Nanobody mutations against an Amycolatopsis anti-sigma factor antagonist

The starting design is a 112-residue nanobody that sits on a largely helical patch of its target, an anti-sigma factor antagonist from Amycolatopsis. All structures and outcomes here come from computation, not from experiment.

Target: MTGVPLLGPDPDEPLAGPREDLVVSVRAIEGAQVLTVEGTVDIRTAARLSEAVTEVMARRPARVVIDLTAVDFLASAGLHVLLVAQHAAGEHTLLRVVATGPSLRSLSLTALDEVLAVYPTLSDATGS

Starting nanobody: EVQLVESGGGLVQAGGSLRLSCVASGIMTDDQAYAWYRQPPGNERDWVATIYNDFTHEADSVKGRFTVSRDNAKNTLYLQMNSLEPEDTATYYCWDFDNDIWGQGTLVTVSS

Predicted structure:
């Protein structure tokens, strides 16, 4: 669901928790920093993804994996974050992207899957 | 409400050049991604080029010959096509990625 809160209060409906239109979590897996992205990446949420990627890249890890398999919608603002990430990775950090469904469709229709190293599963992206 | 209209297609000899235009009815900003696709006769649509902000990416088959650009003040996306070959014959479409809107297409025919 996009990050728009409920339209008008419903007295029988509990207040929504923290913003849940984008969740980014980071974990280390054997020499890789894995960012798991859930929800919608668009102009309203891309800054949160960009901040997380920037923090990870500042550590100069050997590998970064951005897992987009739980992304419901990937707009151009999200594609831009991935391109900036690829530039920031340079020759020091190996950047890999995991994408299926909606996220893979967005990458394929813009042909950014030819610019980024895209994998169908997290295990493929973390392998060898 | 938002519409994209391509123009600039036509008949051109091999080796020639054309510049296609795509005018958006809405405001065009650097925060929007646009692409050109083409559909050769009897075939599926193939990606040609993408532009977002200062980033551009062209298909290998047209790299060095085609350049995508835009002029936000004119709400216009361009495709400069040089060194045209008969294999470039197709209907060319512009596409607004974020709104999933296609133009109606402009036909380019390259004669040998």
């Amino acid at each position: 669901m996009t990050g728009v809160p409920l339209l008008g209060p419903d007295p029988d409906e509990p207040l929504a928790g923290p913003r849940e239109d984008l969740v980014v979590s980071v974990r280390a897996i054997e020499g890789a920093q894995v960012l798991t992205v859930e929800g919608t990446v668009d102009i309203r949420t891309a800054a949160r993804l960009s901040e997380a990627v920037t923090e990870v890249m500042a550590r100069r890890p050997a590998r970064v994996v951005i897992d987009l398999t739980a992304v419901d919608f990937l707009a151009s603002a999200g594609l831009h974050v991935l391109l900036v990430a690829q530039h920031a990775a340079g020759e020091h950090t190996l950047l890999r992207v995991v994408a299926t469904g909606p996220s893979l469709r967005s990458l394929s229709l813009t042909a950014l899957d030819e610019v980024l190293a895209v994998y169908p599963t997290l295990s493929d992206a973390t392998g060898s | 409400e938002v519409q994209l209209v391509e123009s600039g297609g036509g008949l051109v000899q091999a080796g020639g050049s054309l510049r296609l235009s795509c005018v958006a009815s809405g405001i065009m900003t650097d925060d929007q991604a646009y692409a050109w696709y083409r559909q050769p006769p009897g075939n599926e649509r193939d990606w040609v080029a993408t532009i977002y902000n200062d980033f551009t990416h062209e298909a290998d088959s047209v790299k060095g010959r085609f350049t995508v650009s835009r002029d936000n003040a004119k709400n216009t996306l361009y495709l400069q096509m040089n060194s045209l070959e008969p294999e470039d014959t197709a209907t060319y479409y512009c596409w607004d990625f974020d709104n999933d809107i296609w133009g109606q297409g402009t036909l380019v025919t390259v004669s040998s």

Numbering runs sequentially along each chain, with no antibody scheme. In CDR3, F97 lies against target A75, S76, L79, S106 and T110, W95 touches target L109, and D98 hydrogen-bonds to target S76, as does the backbone of D31 in CDR1. In CDR2, Y52 meets target S76 and H80, F55 covers target L83, L112 and V115, and T50 and H57 hydrogen-bond to target T110 and E114 respectively. From the framework, Y37 bonds to the backbone of target L109 and W47 rests on target A111.

1. Where does the F55H, F97L mutant stand against the starting design in predicted binding? Far behind, with no reliable pose. Both phenylalanines cover largely nonpolar target surface, which a polar histidine and a smaller leucine may fit poorly.

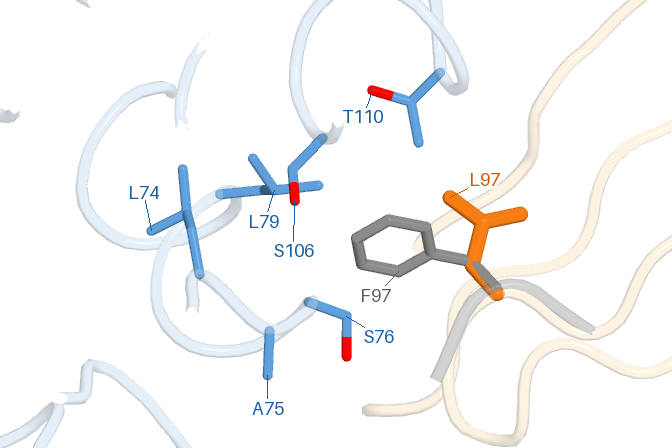
F97L on the earlier pose near target L79 and T110, with the old side chain gray, the new one orange and target residues blue. Only one of the repeated predictions is pictured each time, with dashes for its possible hydrogen bonds; the discussion ignores those that don't recur across predictions.

2. What are T50H, F55L and F97W expected to do to binding? Weaken it greatly. The mutant cannot be placed with confidence. Larger rings at 50 and 97 might crowd target T110, which both original residues touch, while leucine offers less surface at 55.

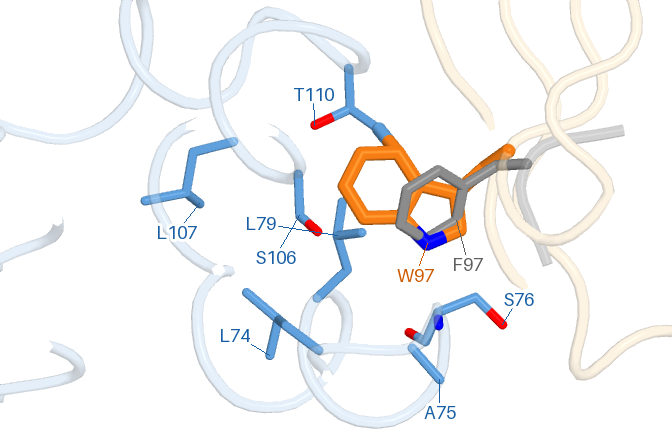
F97W beside target L79, S106 and T110.

3. Do Q32L, T50Y and H57L improve the modelled fit? No, predicted binding worsens, and the pose is uncertain. Leucine cannot keep H57's hydrogen bond to target E114, and tyrosine may be too bulky to copy T50's bond to the target backbone.

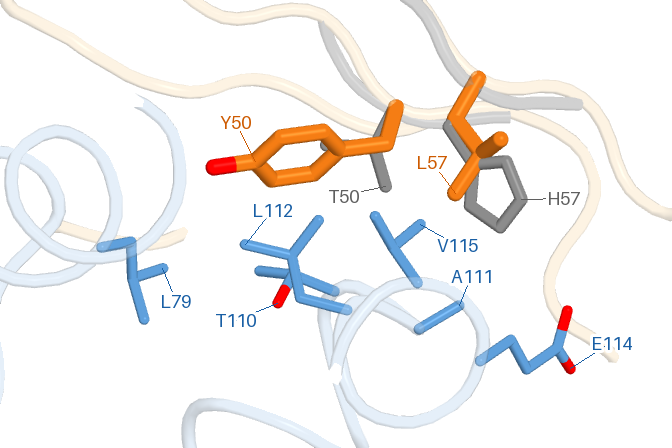
H57L and T50Y on the earlier pose near target T110 and E114.

4. Is predicted binding up, down or flat after D31R, F55W and F97V? Down, with no dependable pose. D31 bonds through its backbone, which arginine retains, so resizing the two hydrophobic side chains seems the likelier cause.

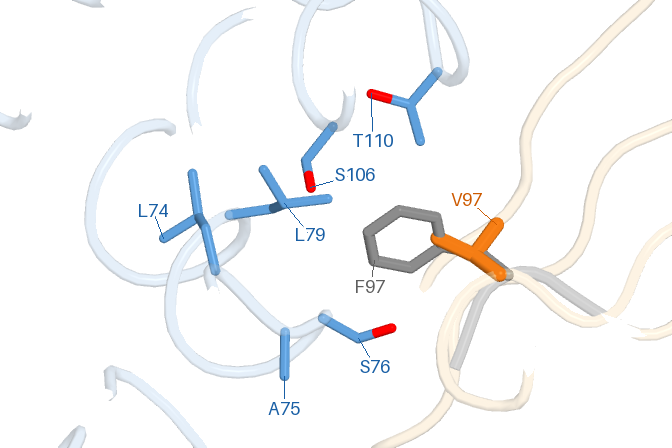
F97V beside target A75, L79 and T110.

5. Which way does computed affinity move with H57S? Sharply downward, and the pose is no longer clear. This single mutation shows that H57 matters. Serine is probably too short to reach target E114 or cover target A111 and V115.

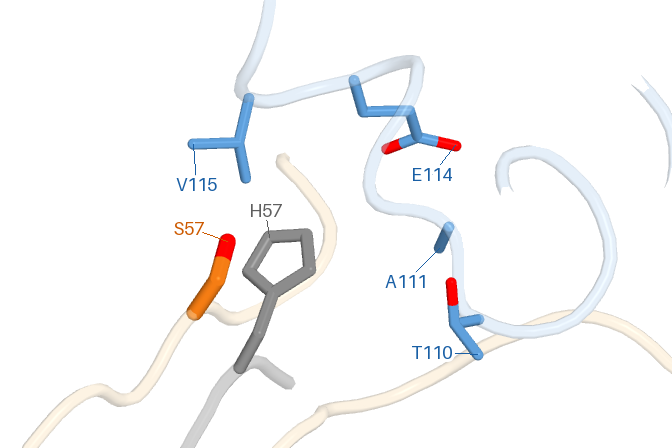
H57S beside target A111, E114 and V115.

6. Do N53H, H57F and W95F strengthen predicted binding? No, it gets weaker, and no convincing pose emerges. Phenylalanine keeps a ring at 57 but cannot hydrogen-bond to target E114, and at 95 it offers target L109 less surface.

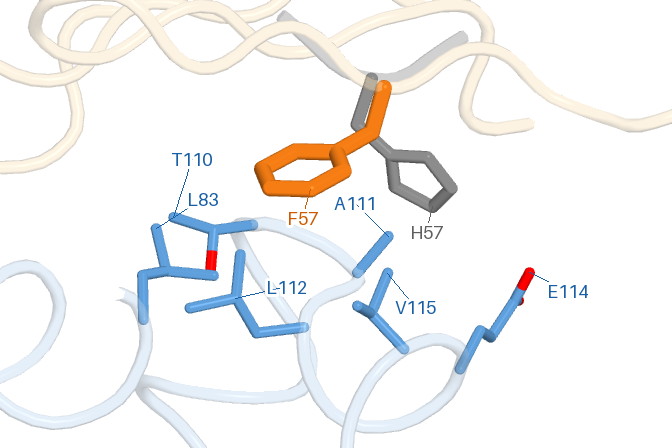
H57F beside target A111, E114 and V115.

7. How does the Y52E, F97L mutant compare with the best design so far? It is predicted to fall far behind, without a settled pose. The rings against target H80 and L79 are both removed. F97L also appears in the first mutant, which makes it a suspect, though it is never tested alone.

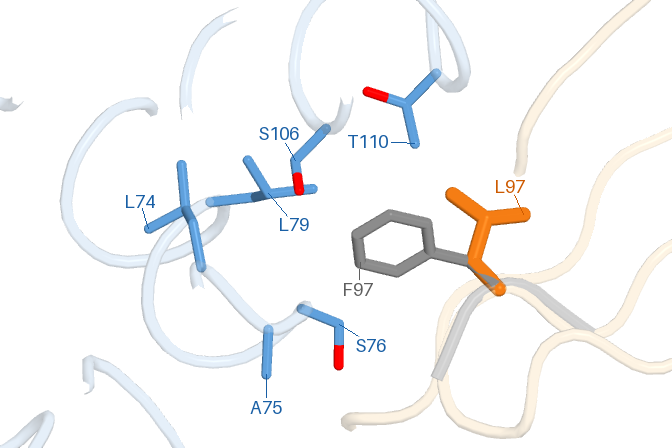
F97L on the earlier pose near target S76, L79 and T110.

8. What should F97M and D98I do to binding strength? Probably little, by prediction, although the nanobody shifts. M97 lies against target L79, H80 and L83, with a backbone bond to target S76, and I98 meets target H80. Y52 reaches target V84 and H87, and D31's backbone bond moves to target H80, but Y37 and T50 lose their bonds to the target backbone. Gains and losses apparently cancel, and the starting design stays.

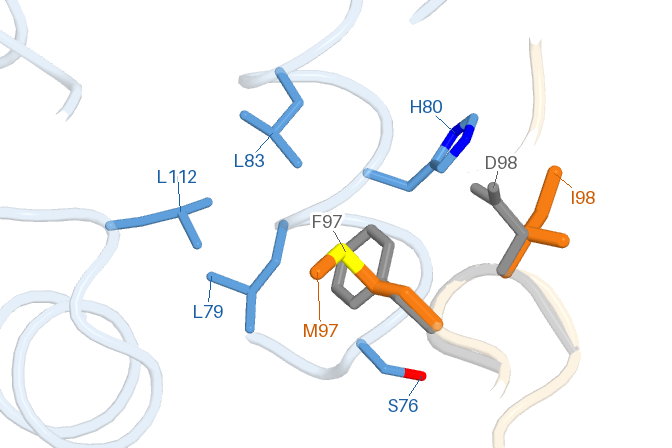
F97M and D98I near target L79, H80 and L83, with the old binder laid onto the new pose.

9. Do A33H and H57N make a better match for the target? No, predicted binding is much worse, and the placement is unreliable. Asparagine may not replace the H57 ring against target A111 and V115, and histidine adds bulk where A33 only grazes target S76.

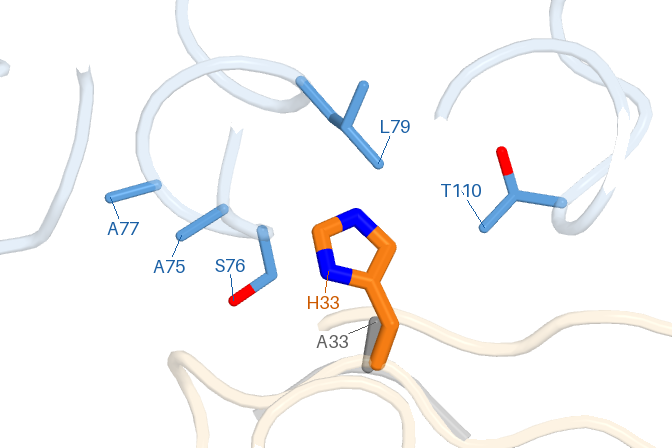
A33H on the earlier pose near target S76 and L79.

10. After Q32L alone, is modelled binding up, down or flat? Flat, so the mutation is not kept. Either side chain only brushes target S76. This suggests that the third mutant's loss comes from T50Y, H57L or both.

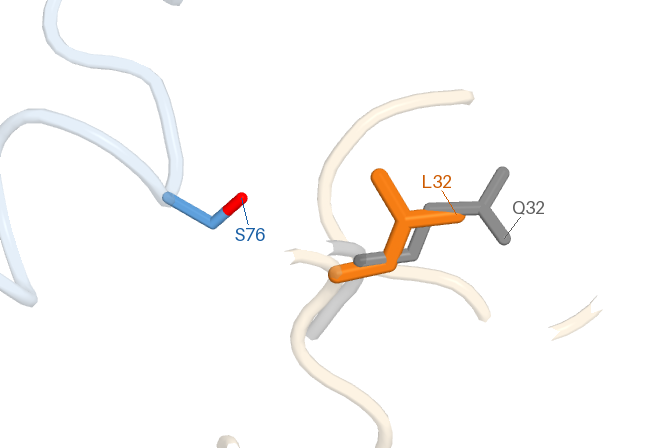
Q32L beside target S76.

11. In which direction do A33T, N53F and E58Y take predicted affinity? Upward, and all three are carried forward. T33 hydrogen-bonds to target S76 through both backbone and side chain, while D31 and F97 lose their contacts with that serine. Neither F53 nor Y58 touches the target consistently, so T33 is a plausible but unproven source of the gain.

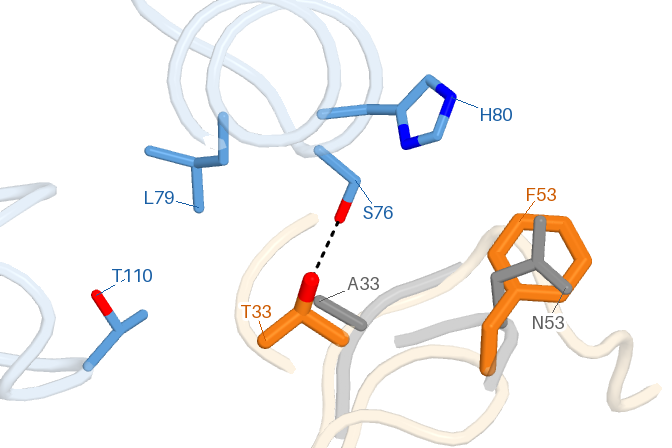
A33T and N53F near target S76 and H80.

12. Are T33N, F97N and D98L predicted to tighten binding? No, it becomes much weaker than in the new best design, with no trustworthy pose. Leucine cannot make D98's side-chain bonds to target S76, and N97 puts a polar group where a ring covered target L79.

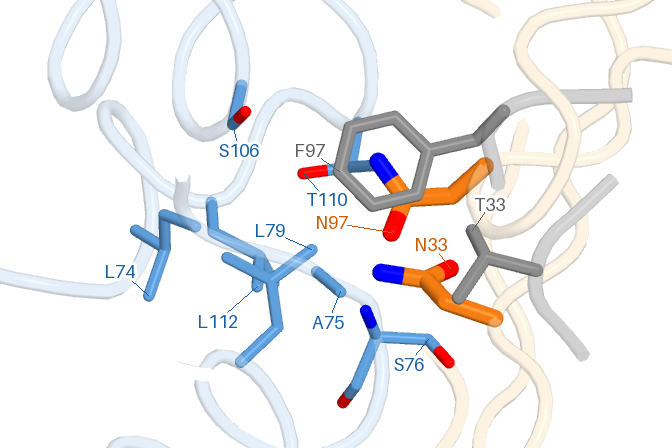
F97N and T33N near target S76, L79 and T110.

13. Where do T33S, F55M and W95V leave predicted binding? Far behind the best design so far, with the pose in doubt. Serine keeps a hydroxyl, but aromatic cover is lost at 55, over target L112 and V115, and at 95, over target L109 and T110. Lost packing may be the reason.

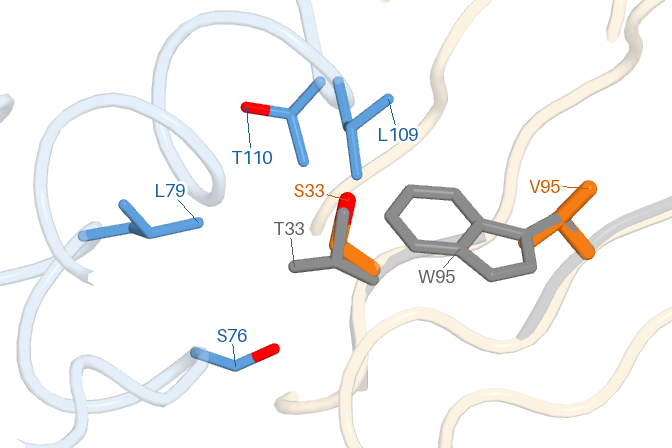
T33S and W95V on the earlier pose near target S76 and L109.

14. What effect on binding is expected from F97W and D98G? A large weakening, and the nanobody has no well-defined position. Glycine removes the carboxylate that bonds to target S76 and may loosen CDR3, while tryptophan may overfill the space by target L79.

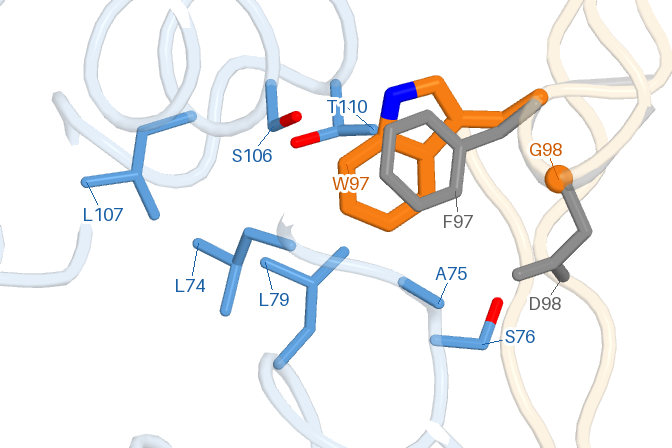
F97W and D98G on the earlier pose near target S76 and L79.

15. Do T33L and N99R improve the fit to the target? Yes, predicted binding improves greatly, and both are kept. L33 gives up threonine's bonds to target S76 and presses against target T110, which T50 no longer packs against. Y52 gains a bond to the backbone of target S76, F53 meets target H80, and H57 adds packing with target E114. R99 makes no lasting contact, so better packing around L33 is an attractive explanation, though the two mutations cannot be separated.

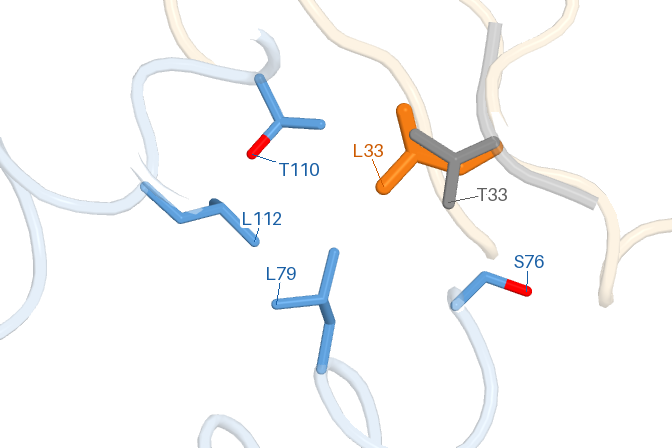
T33L beside target S76, L79 and T110.

16. Up, down or flat: what is the prediction for Y52D with F53L? Flat, and neither is kept. D52 trades tyrosine's contacts with target S76 and L79 for a hydrogen bond to target H80 and contact with target L83, while L53 still touches target H80. New bonds from D31 to target S76 and from H57 to target A111 may help balance the exchange.

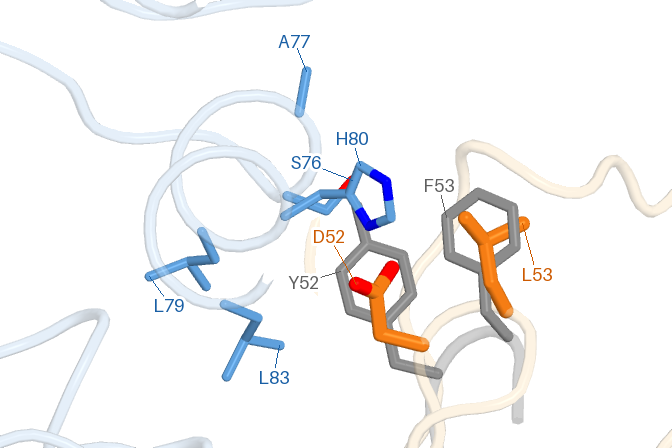
Y52D and F53L near target H80 and L83.

17. Where does L33V send computed affinity? Steeply downward. V33 still touches target T110, and Y52 exchanges packing with target S76 for a bond to target H80. These contacts hardly explain so large a drop, but leucine's longer reach may fill space that valine leaves empty.

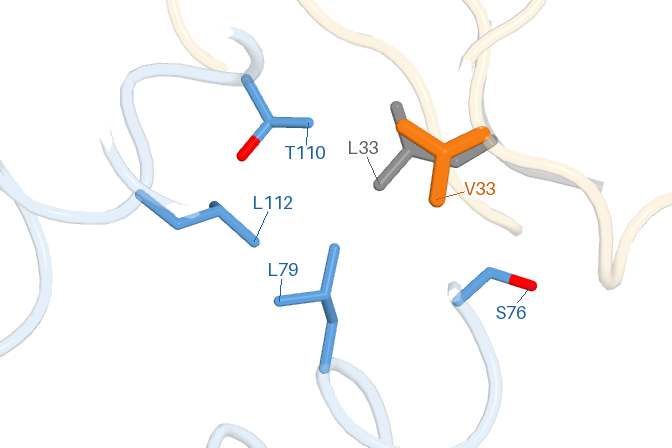
L33V beside target L79, T110 and L112.

18. Does Y52L strengthen binding in the model? Yes, and it is kept. L52 stays against target L79 and H80 but loses tyrosine's contacts with target S76, which now bonds to the backbone of L33. The smaller nonpolar side chain may let CDR1 settle against that serine.

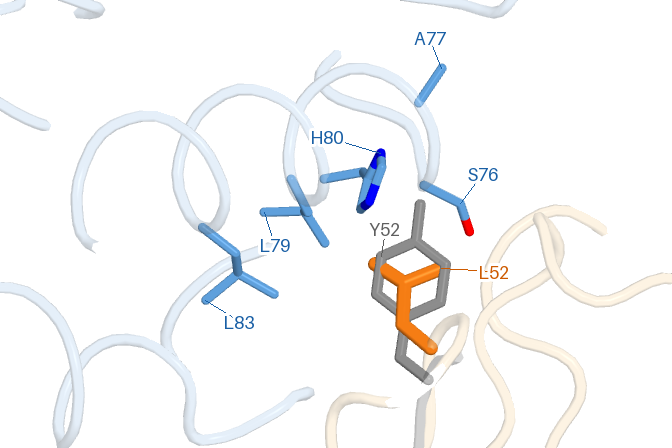
Y52L beside target S76, L79 and H80.

This last mutant is the best overall, carrying A33L, Y52L, N53F, E58Y and N99R. It has a confidently modelled interface and is predicted to bind far better than the starting design.

Final nanobody: EVQLVESGGGLVQAGGSLRLSCVASGIMTDDQLYAWYRQPPGNERDWVATILFDFTHYADSVKGRFTVSRDNAKNTLYLQMNSLEPEDTATYYCWDFDRDIWGQGTLVTVSS

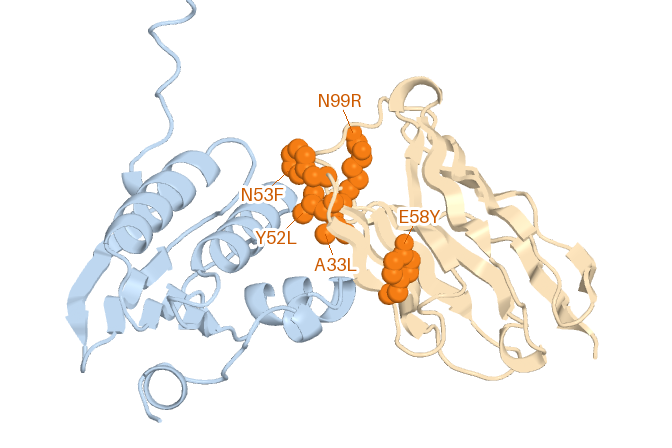
The whole final complex, with the target pale blue, the nanobody pale orange and side chains that differ from the start as orange spheres.

For this target, the predictions favor hydrophobic packing over its helices, held by a few hydrogen bonds. They prefer leucine to valine at nanobody position 33, against target T110, and leucine to tyrosine at 52, against target L79 and H80. They also favor histidine at 57, which both packs and bonds to target E114.

The modelled interface further rests on aromatic F55 over target L83, L112 and V115, W95 on target L109, and F97 between target L79 and T110. Polar anchors come from D98 to target S76 and from Y37 and T50 to the target backbone, although the evidence for these residues comes from contacts or combined mutations. Position 32 tolerates leucine without benefit, and Y58 and R99 have no clear contact role. The predictions argue against shortening 33 or 57, enlarging 50, and replacing the aromatic side chains at 55, 95 and 97.